Designing a nanobody against a cell wall hydrolase

A binder for this site on a cell wall hydrolase from Pseudomonadota faces a mixed surface, where aromatic rings lie among charged side chains and exposed backbone. Covering such a surface displaces water, so the gain from burying nonpolar atoms must be weighed against the hydrogen bonds that polar atoms give up.

The target sequence is: MRLRWIATSLLALTLTNPTFAAEQQRQADKAIEKAETLEQKAVEQGSPPNASRSETITKTEVQAVDPAGEAPLDDAITCLARTIYWEAKGQAVDQMEAVANVVMNRLQTDDFPRSVCEVVKQGSETGSCQFSWWCDGRPDSVQEEVPYTQAKEVARRALNGQLKDHTDGALFFHDRNVSPSWAKTFKRTHRAGDFLFYKPRE

The starting nanobody sequence is: QWQLVESGGGLVQAGGSLRLSCTASGFTVSTAYMGWYRQTAGNEREWVAFIRTGGSADYADSVKGRFTISRDNAKNTVYLQMNSLKPEDTAVYYCAALDLANPKNLHWGQGTPVTVSS

This is the structural model for those sequences.
Amino acid sequence: MRLRWIATSLLALTLTNPTFAAEQQRQADKAIEKAETLEQKAVEQGSPPNASRSETITKTEVQAVDPAGEAPLDDAITCLARTIYWEAKGQAVDQMEAVANVVMNRLQTDDFPRSVCEVVKQGSETGSCQFSWWCDGRPDSVQEEVPYTQAKEVARRALNGQLKDHTDGALFFHDRNVSPSWAKTFKRTHRAGDFLFYKPRE
Amino acid sequence: QWQLVESGGGLVQAGGSLRLSCTASGFTVSTAYMGWYRQTAGNEREWVAFIRTGGSADYADSVKGRFTISRDNAKNTVYLQMNSLKPEDTAVYYCAALDLANPKNLHWGQGTPVTVSS
Repeated sequence: MRLRWIATSLLALTLTNPTFAAEQQRQADKAIEKAETLEQKAVEQGSPPNASRSETITKTEVQAVDPAGEAPLDDAITCLARTIYWEAKGQAVDQMEAVANVVMNRLQTDDFPRSVCEVVKQGSETGSCQFSWWCDGRPDSVQEEVPYTQAKEVARRALNGQLKDHTDGALFFHDRNVSPSWAKTFKRTHRAGDFLFYKPRE
Repeated sequence: QWQLVESGGGLVQAGGSLRLSCTASGFTVSTAYMGWYRQTAGNEREWVAFIRTGGSADYADSVKGRFTISRDNAKNTVYLQMNSLKPEDTAVYYCAALDLANPKNLHWGQGTPVTVSS
């Protein structure tokens, strides 16, 4: 028996149609390309992107990205979704949205790095990370599928410019059980669950 | 290790001027939010000014129009120019830095005392 038999059987194994895995990969690649474009627009504009319909990341596309939650932090969707997951997992969606707001607000402000992945990894070169989960030396893979699915949906809306900024431009946040010395200096703009959100005055 | 060293404090008459300096080591001042705080006995430190990485500055209402924060990147130094000084400006002045990569708390200098006499 030759390759033609095996290909037919194993794939529902058809050579005439893409496999589920191949279609999922095409959807993920499309989402990553769209996210790069939307990210660049947000940086250049200093504001949420005005995405055309063809530039908008779909729900199917975003969920095809990093389906196992194990991908390296090399694209804007994975970087943003992984950050939302670890900062706000087990919390309400409004806390996930507020974390996404901070990342996107930083992206849109000249004081911070010019890509989502650089924003979330900031300080790794000196061992002093902005998001401590990134630098704690443990594997950063996702453990809970449903919260990660939710995190990717929030990331989709944020990158599309379709997520309302509930934080009114916040660039900093802390857990309510800590008292950073800068918190009294900045304007508190929002609270979501256990997190308090702040921006510099002006 | 981030370190901040203030200088330039002293005694000045009301209506006078003074320039404070803060020299940083262990980091580049243009990568942080740099600022000045002041403290009187028995009180919490009060924010005075910040300068952002791009050079834009913010001031407390009590000092707006009288104080100017500036930065010399070549010297890794931040300044506070204090004009039209009032007795109410008497305090210990602290340089502060916020590490944007790890914004848990401010880094502090040791402080420089300023006394404004009537």

All structures and outcomes here are computed predictions, and none has been tested experimentally. Residues are numbered sequentially along each chain, not by an antibody scheme.

At the start, the binder's first two binding loops, CDR1 and CDR2, hydrogen-bond to target Asp111. The third, CDR3, lies across target Phe172 and Trp182, while the framework meets target Lys184 and Thr185. Each trial mutates the best design so far, called the reference.

Trial 1. K104P replaces a CDR3 lysine that only grazes target Pro180 and Trp182. With this mutation present, the binder's hold is predicted to tighten, and the variant becomes the reference. Pro104 rests against target Phe172 and Trp182, and its backbone hydrogen-bonds to the latter. The ring probably steadies the loop while offering a nonpolar face to these aromatics.

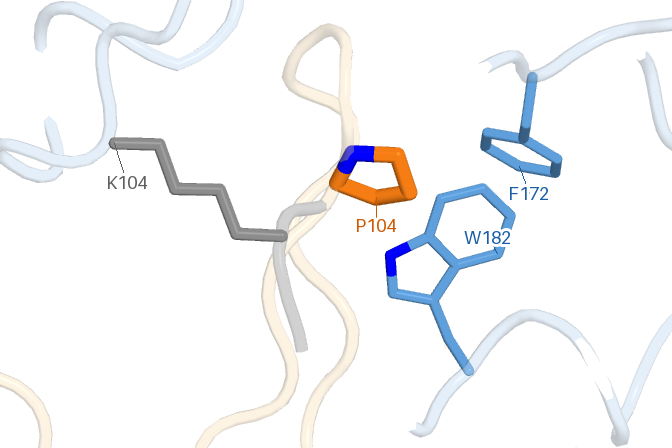
K104P beside target Phe172 and Trp182, with the old side chain gray, the new one orange and target residues blue. Each close-up shows one of several predicted models, with close polar atoms joined by dashes; the text goes by what most predictions agree on, which may be fewer bonds.

Trial 2. Y33R+L98A changes CDR1 Tyr33, which hydrogen-bonds to target Asp111 and touches Phe172, and CDR3 Leu98, which contacts target Trp182 and Phe186. Set against the reference, the variant is far inferior in predicted binding and is dropped. It cannot be placed reliably on the target, so its contacts are unknown. Lost aromatic packing is a plausible cause, but neither mutation can be blamed alone.

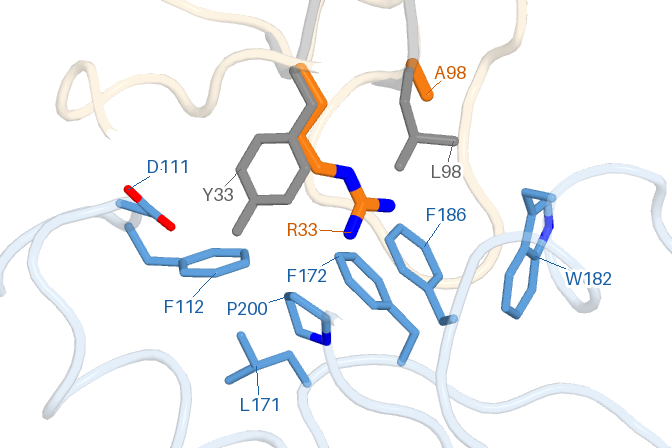
Y33R+L98A laid onto the reference pose, near target Asp111, Phe172, Trp182 and Phe186.

Trial 3. A32V+N102L alters CDR1 Ala32, which has no lasting target contact, and CDR3 Asn102, which hydrogen-bonds to target Arg106 and touches Phe131 and Phe173. The computed effect on binding is favorable, and both mutations are kept. Val32 also lacks a stable contact, whereas Leu102 settles against target Arg106, Val120 and Phe173. Burial of the leucine is the likelier explanation, although this trial does not separate the two changes.

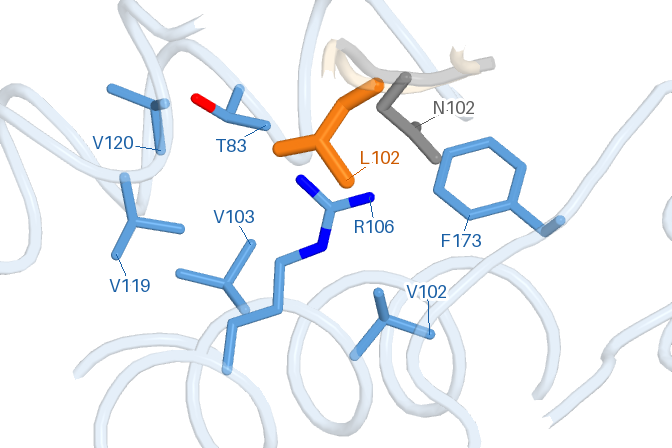
N102L among target Val103, Arg106, Val120 and Phe173.

Trial 4. L106W enlarges a CDR3 leucine lying against target Ser181 and Trp182. Carrying it, the binder is expected to bind far worse than the reference, so Leu106 stays. The tryptophan keeps both partners and hydrogen-bonds to Ser181, but binder Tyr37, Arg52 and Thr53 lose packing contacts. Its bulk may shift the whole binder, at a cost that the new bonds do not repay.

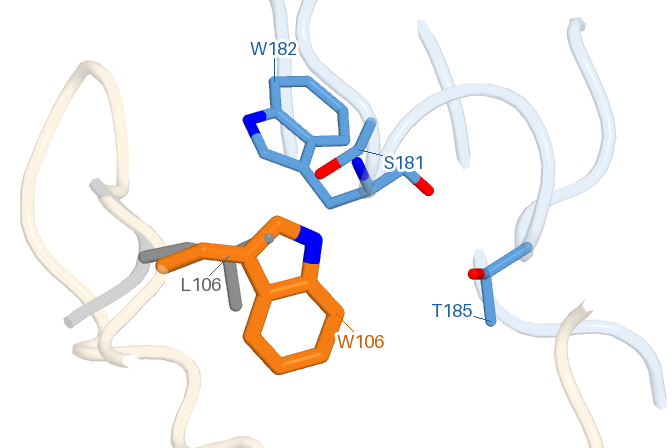
L106W with target Ser181, Trp182 and Thr185.

Trial 5. T31S trims a CDR1 threonine that just brushes target Gln122. In modelled binding, it leaves the binder on par with the reference and is not adopted. Ser31 lightly touches target Gln122 and Glu125, suggesting that the missing methyl group matters little at this edge of the interface.

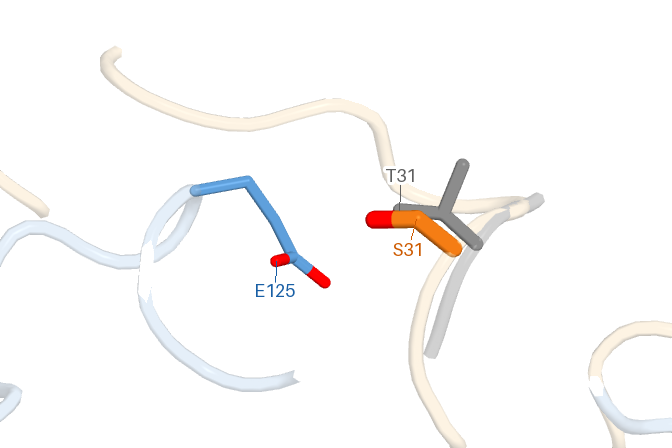
T31S near target Glu125.

Trial 6. Y33Q+P104V replaces Tyr33, which engages target Asp111, Phe172 and Phe186, and Pro104, which sits on target Phe172 and Trp182. Think of the pair as a large downgrade to predicted binding, and the reference stands. No trustworthy pose emerges. Both mutations remove a ring from the target's aromatic patch, which may explain the loss, but their separate shares are unknown.

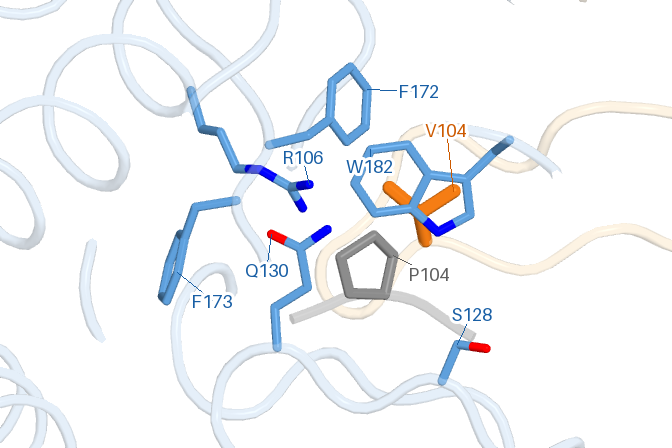
P104V with target Phe172, Phe173 and Trp182.

Trial 7. P104K restores the original lysine in place of the proline on target Phe172 and Trp182. With lysine back, the binder's hold is predicted to loosen sharply, so proline stays. Lys104 keeps the backbone hydrogen bond to target Trp182, but its side chain leaves the aromatics and bonds to target Ser128. That polar contact apparently cannot replace the ring's packing and rigidity.

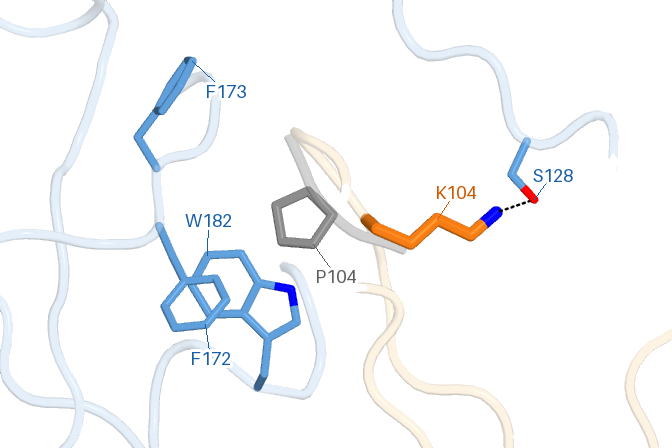
P104K with target Ser128, Phe172 and Trp182.

Trial 8. L102E puts a charge where leucine meets target Arg106, Val120 and Phe173. Compared with the reference, the variant's computed binding is far inferior, and it is discarded. Glu102 forms a salt bridge with target Arg106 and a hydrogen bond to the backbone of target Phe173. Stripping water from a carboxylate in this largely nonpolar pocket probably costs more than those bonds return.

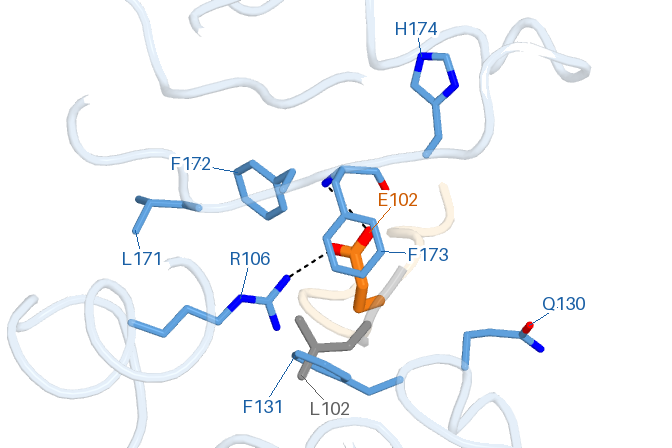
L102E with target Arg106, Phe131 and Phe173.

Trial 9. P103W replaces a CDR3 proline that leans on target Phe173. It has essentially no predicted effect on binding, and the reference is unchanged. Trp103 reaches target His174 and Asp175 instead, seemingly trading one patch of contact for another of similar worth.

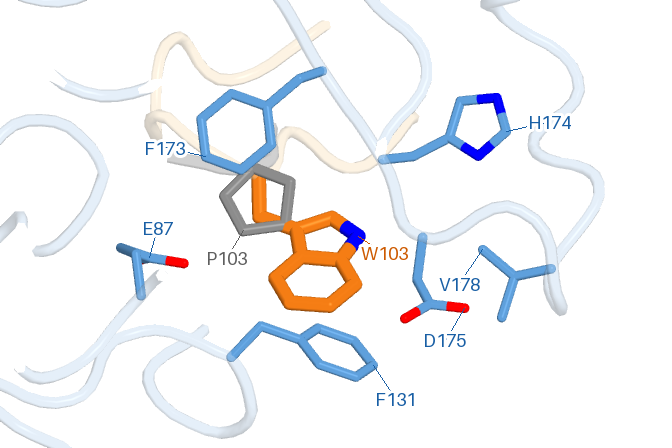
P103W with target Phe173, His174 and Asp175.

Trial 10. P103S swaps the same proline beside target Phe173 for a small polar residue. Carrying it, the binder is predicted to bind better and becomes the reference. Ser103 still touches Phe173 and now hydrogen-bonds to its backbone, while binder Leu102 gains a backbone-to-backbone bond with the same residue. Since tryptophan brings no gain, these bonds probably matter more than simply removing proline.

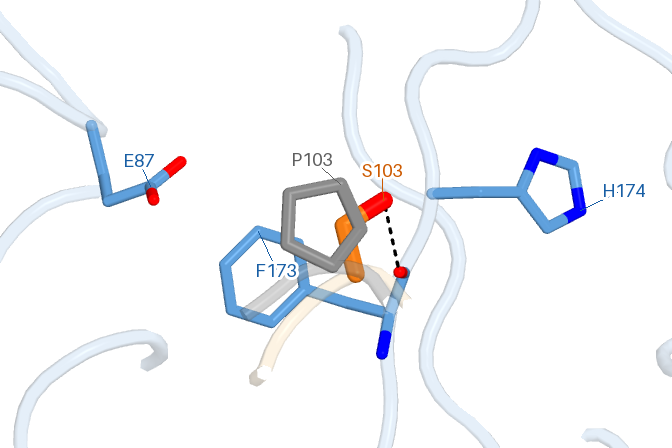
P103S with target Glu87, Phe173 and His174.

Trial 11. P104L offers a larger, flexible nonpolar residue where proline contacts target Phe172 and Trp182. In modelled binding, it makes the binder far inferior to the reference and is rejected. Leu104 retains those contacts and adds target Phe186, yet binder Trp2 loses its hold on target Glu125, and binder Thr53 loses a hydrogen bond to target Asp111. Nonpolar character alone seems insufficient, which points to proline's compact shape and constrained backbone.

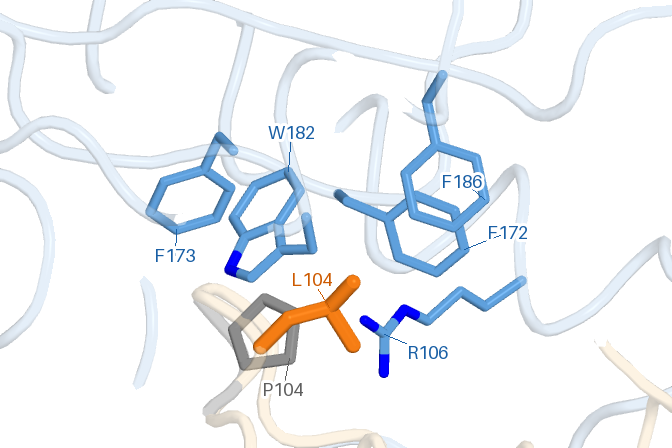
P104L with target Phe172, Trp182 and Phe186.

Trial 12. T53V removes the hydroxyl from a CDR2 threonine that hydrogen-bonds to the side chain and backbone of target Asp111. Think of it as neutral for predicted binding, with Thr53 retained. The similarly shaped valine simply rests against Asp111. The lost bonds may be worth little more than those the same groups make with water.

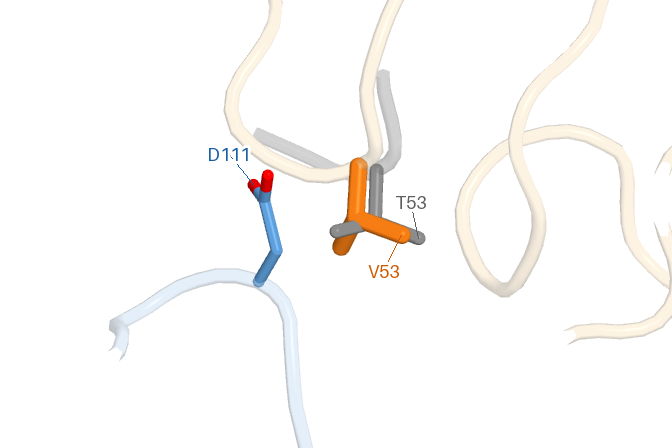
T53V beside target Asp111.

Trial 13. L102N returns asparagine to the position where leucine touches target Val103, Arg106 and Phe173. With this reversion, the binder's hold is expected to weaken greatly, so leucine remains. Asn102 hydrogen-bonds to target Glu87 and still touches Phe173, but loses the other packing and the backbone bond. Binder Val32 is present in both designs, so this comparison isolates the value of leucine, probably as a nonpolar filling for the pocket.

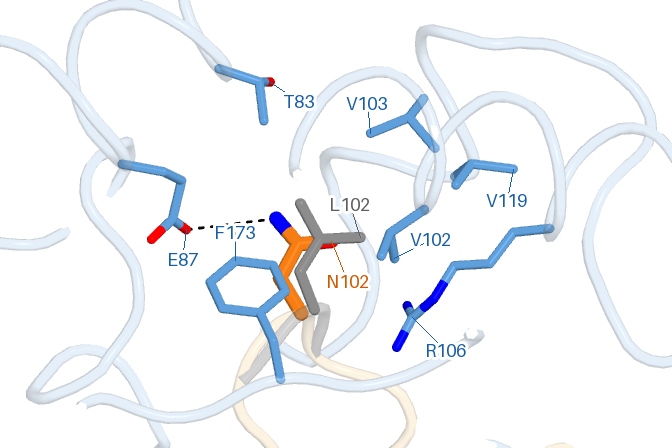
L102N with target Glu87, Val103, Arg106 and Phe173.

Trial 14. Y33R+F50N changes Tyr33, which contacts target Asp111, Phe172 and Phe186, and CDR2 Phe50, which lies on target Thr185 and Phe186. Set against the reference, the variant is far inferior in predicted binding and is not kept. The binder docks differently, with Arg33 forming a salt bridge to target Asp111 and Asn50 finding no consistent partner. Losing both rings around target Phe186 may be responsible, though neither mutation is tested alone.

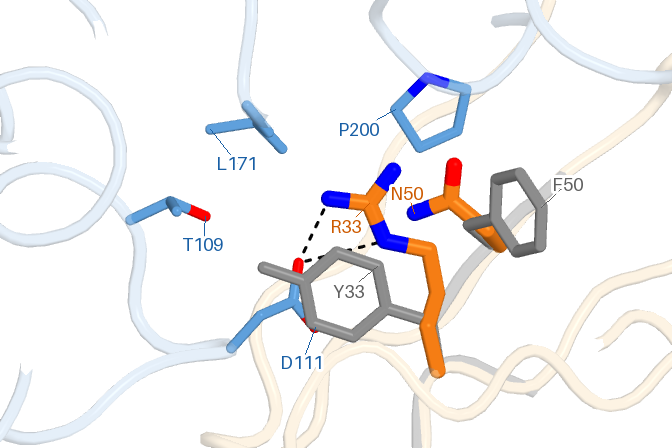
Y33R+F50N with the reference laid onto the variant's pose, near target Thr109, Asp111, Leu171 and Pro200.

Trial 15. R52S shortens a CDR2 arginine that touches target Asp111 and Pro200 and hydrogen-bonds to the backbone of target Arg201. The computed effect on binding is negligible, and Arg52 stays. Ser52 hydrogen-bonds to target Asp111, which perhaps offsets the lost contacts.

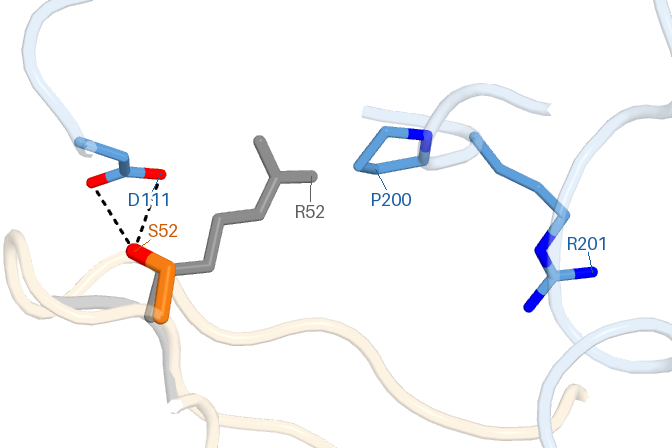
R52S with target Asp111, Pro200 and Arg201.

The best design overall comes from trial 10 and carries A32V+N102L+P103S+K104P. It is predicted to bind far better than the starting nanobody, and its interface is modelled with confidence.

Its sequence is: QWQLVESGGGLVQAGGSLRLSCTASGFTVSTVYMGWYRQTAGNEREWVAFIRTGGSADYADSVKGRFTISRDNAKNTVYLQMNSLKPEDTAVYYCAALDLALSPNLHWGQGTPVTVSS

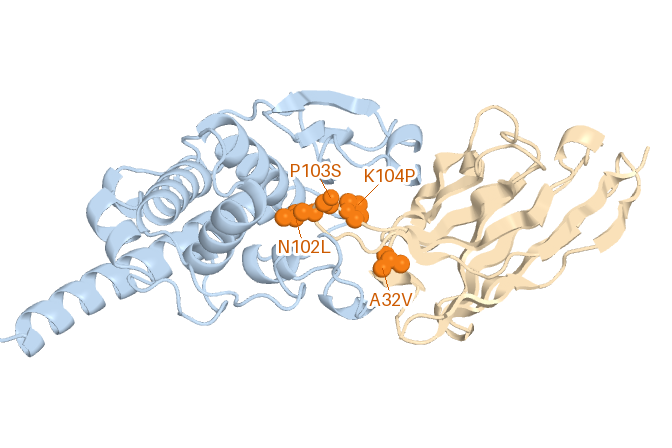
The final complex, with the target pale blue, the binder pale orange and the side chains changed by A32V+N102L+P103S+K104P as orange spheres.

For this target, the predictions favor a CDR3 fitted closely to the aromatic patch. That means nonpolar leucine at binder position 102 against target Val103, Arg106 and Phe173, a small hydrogen-bonding serine at 103 for the backbone of target Phe173, and rigid proline at 104 on target Phe172 and Trp182. They also favor keeping the binder's aromatic Tyr33 and Phe50 and nonpolar Leu98 around target Phe186, although that evidence comes only from paired mutations. Binder positions 31, 52 and 53 tolerate the substitutions tried, and Val32 has no demonstrated role. The changes to avoid are polar or charged residues at 102, flexible replacements for proline at 104 and tryptophan's bulk at 106, even when they add a hydrogen bond or salt bridge.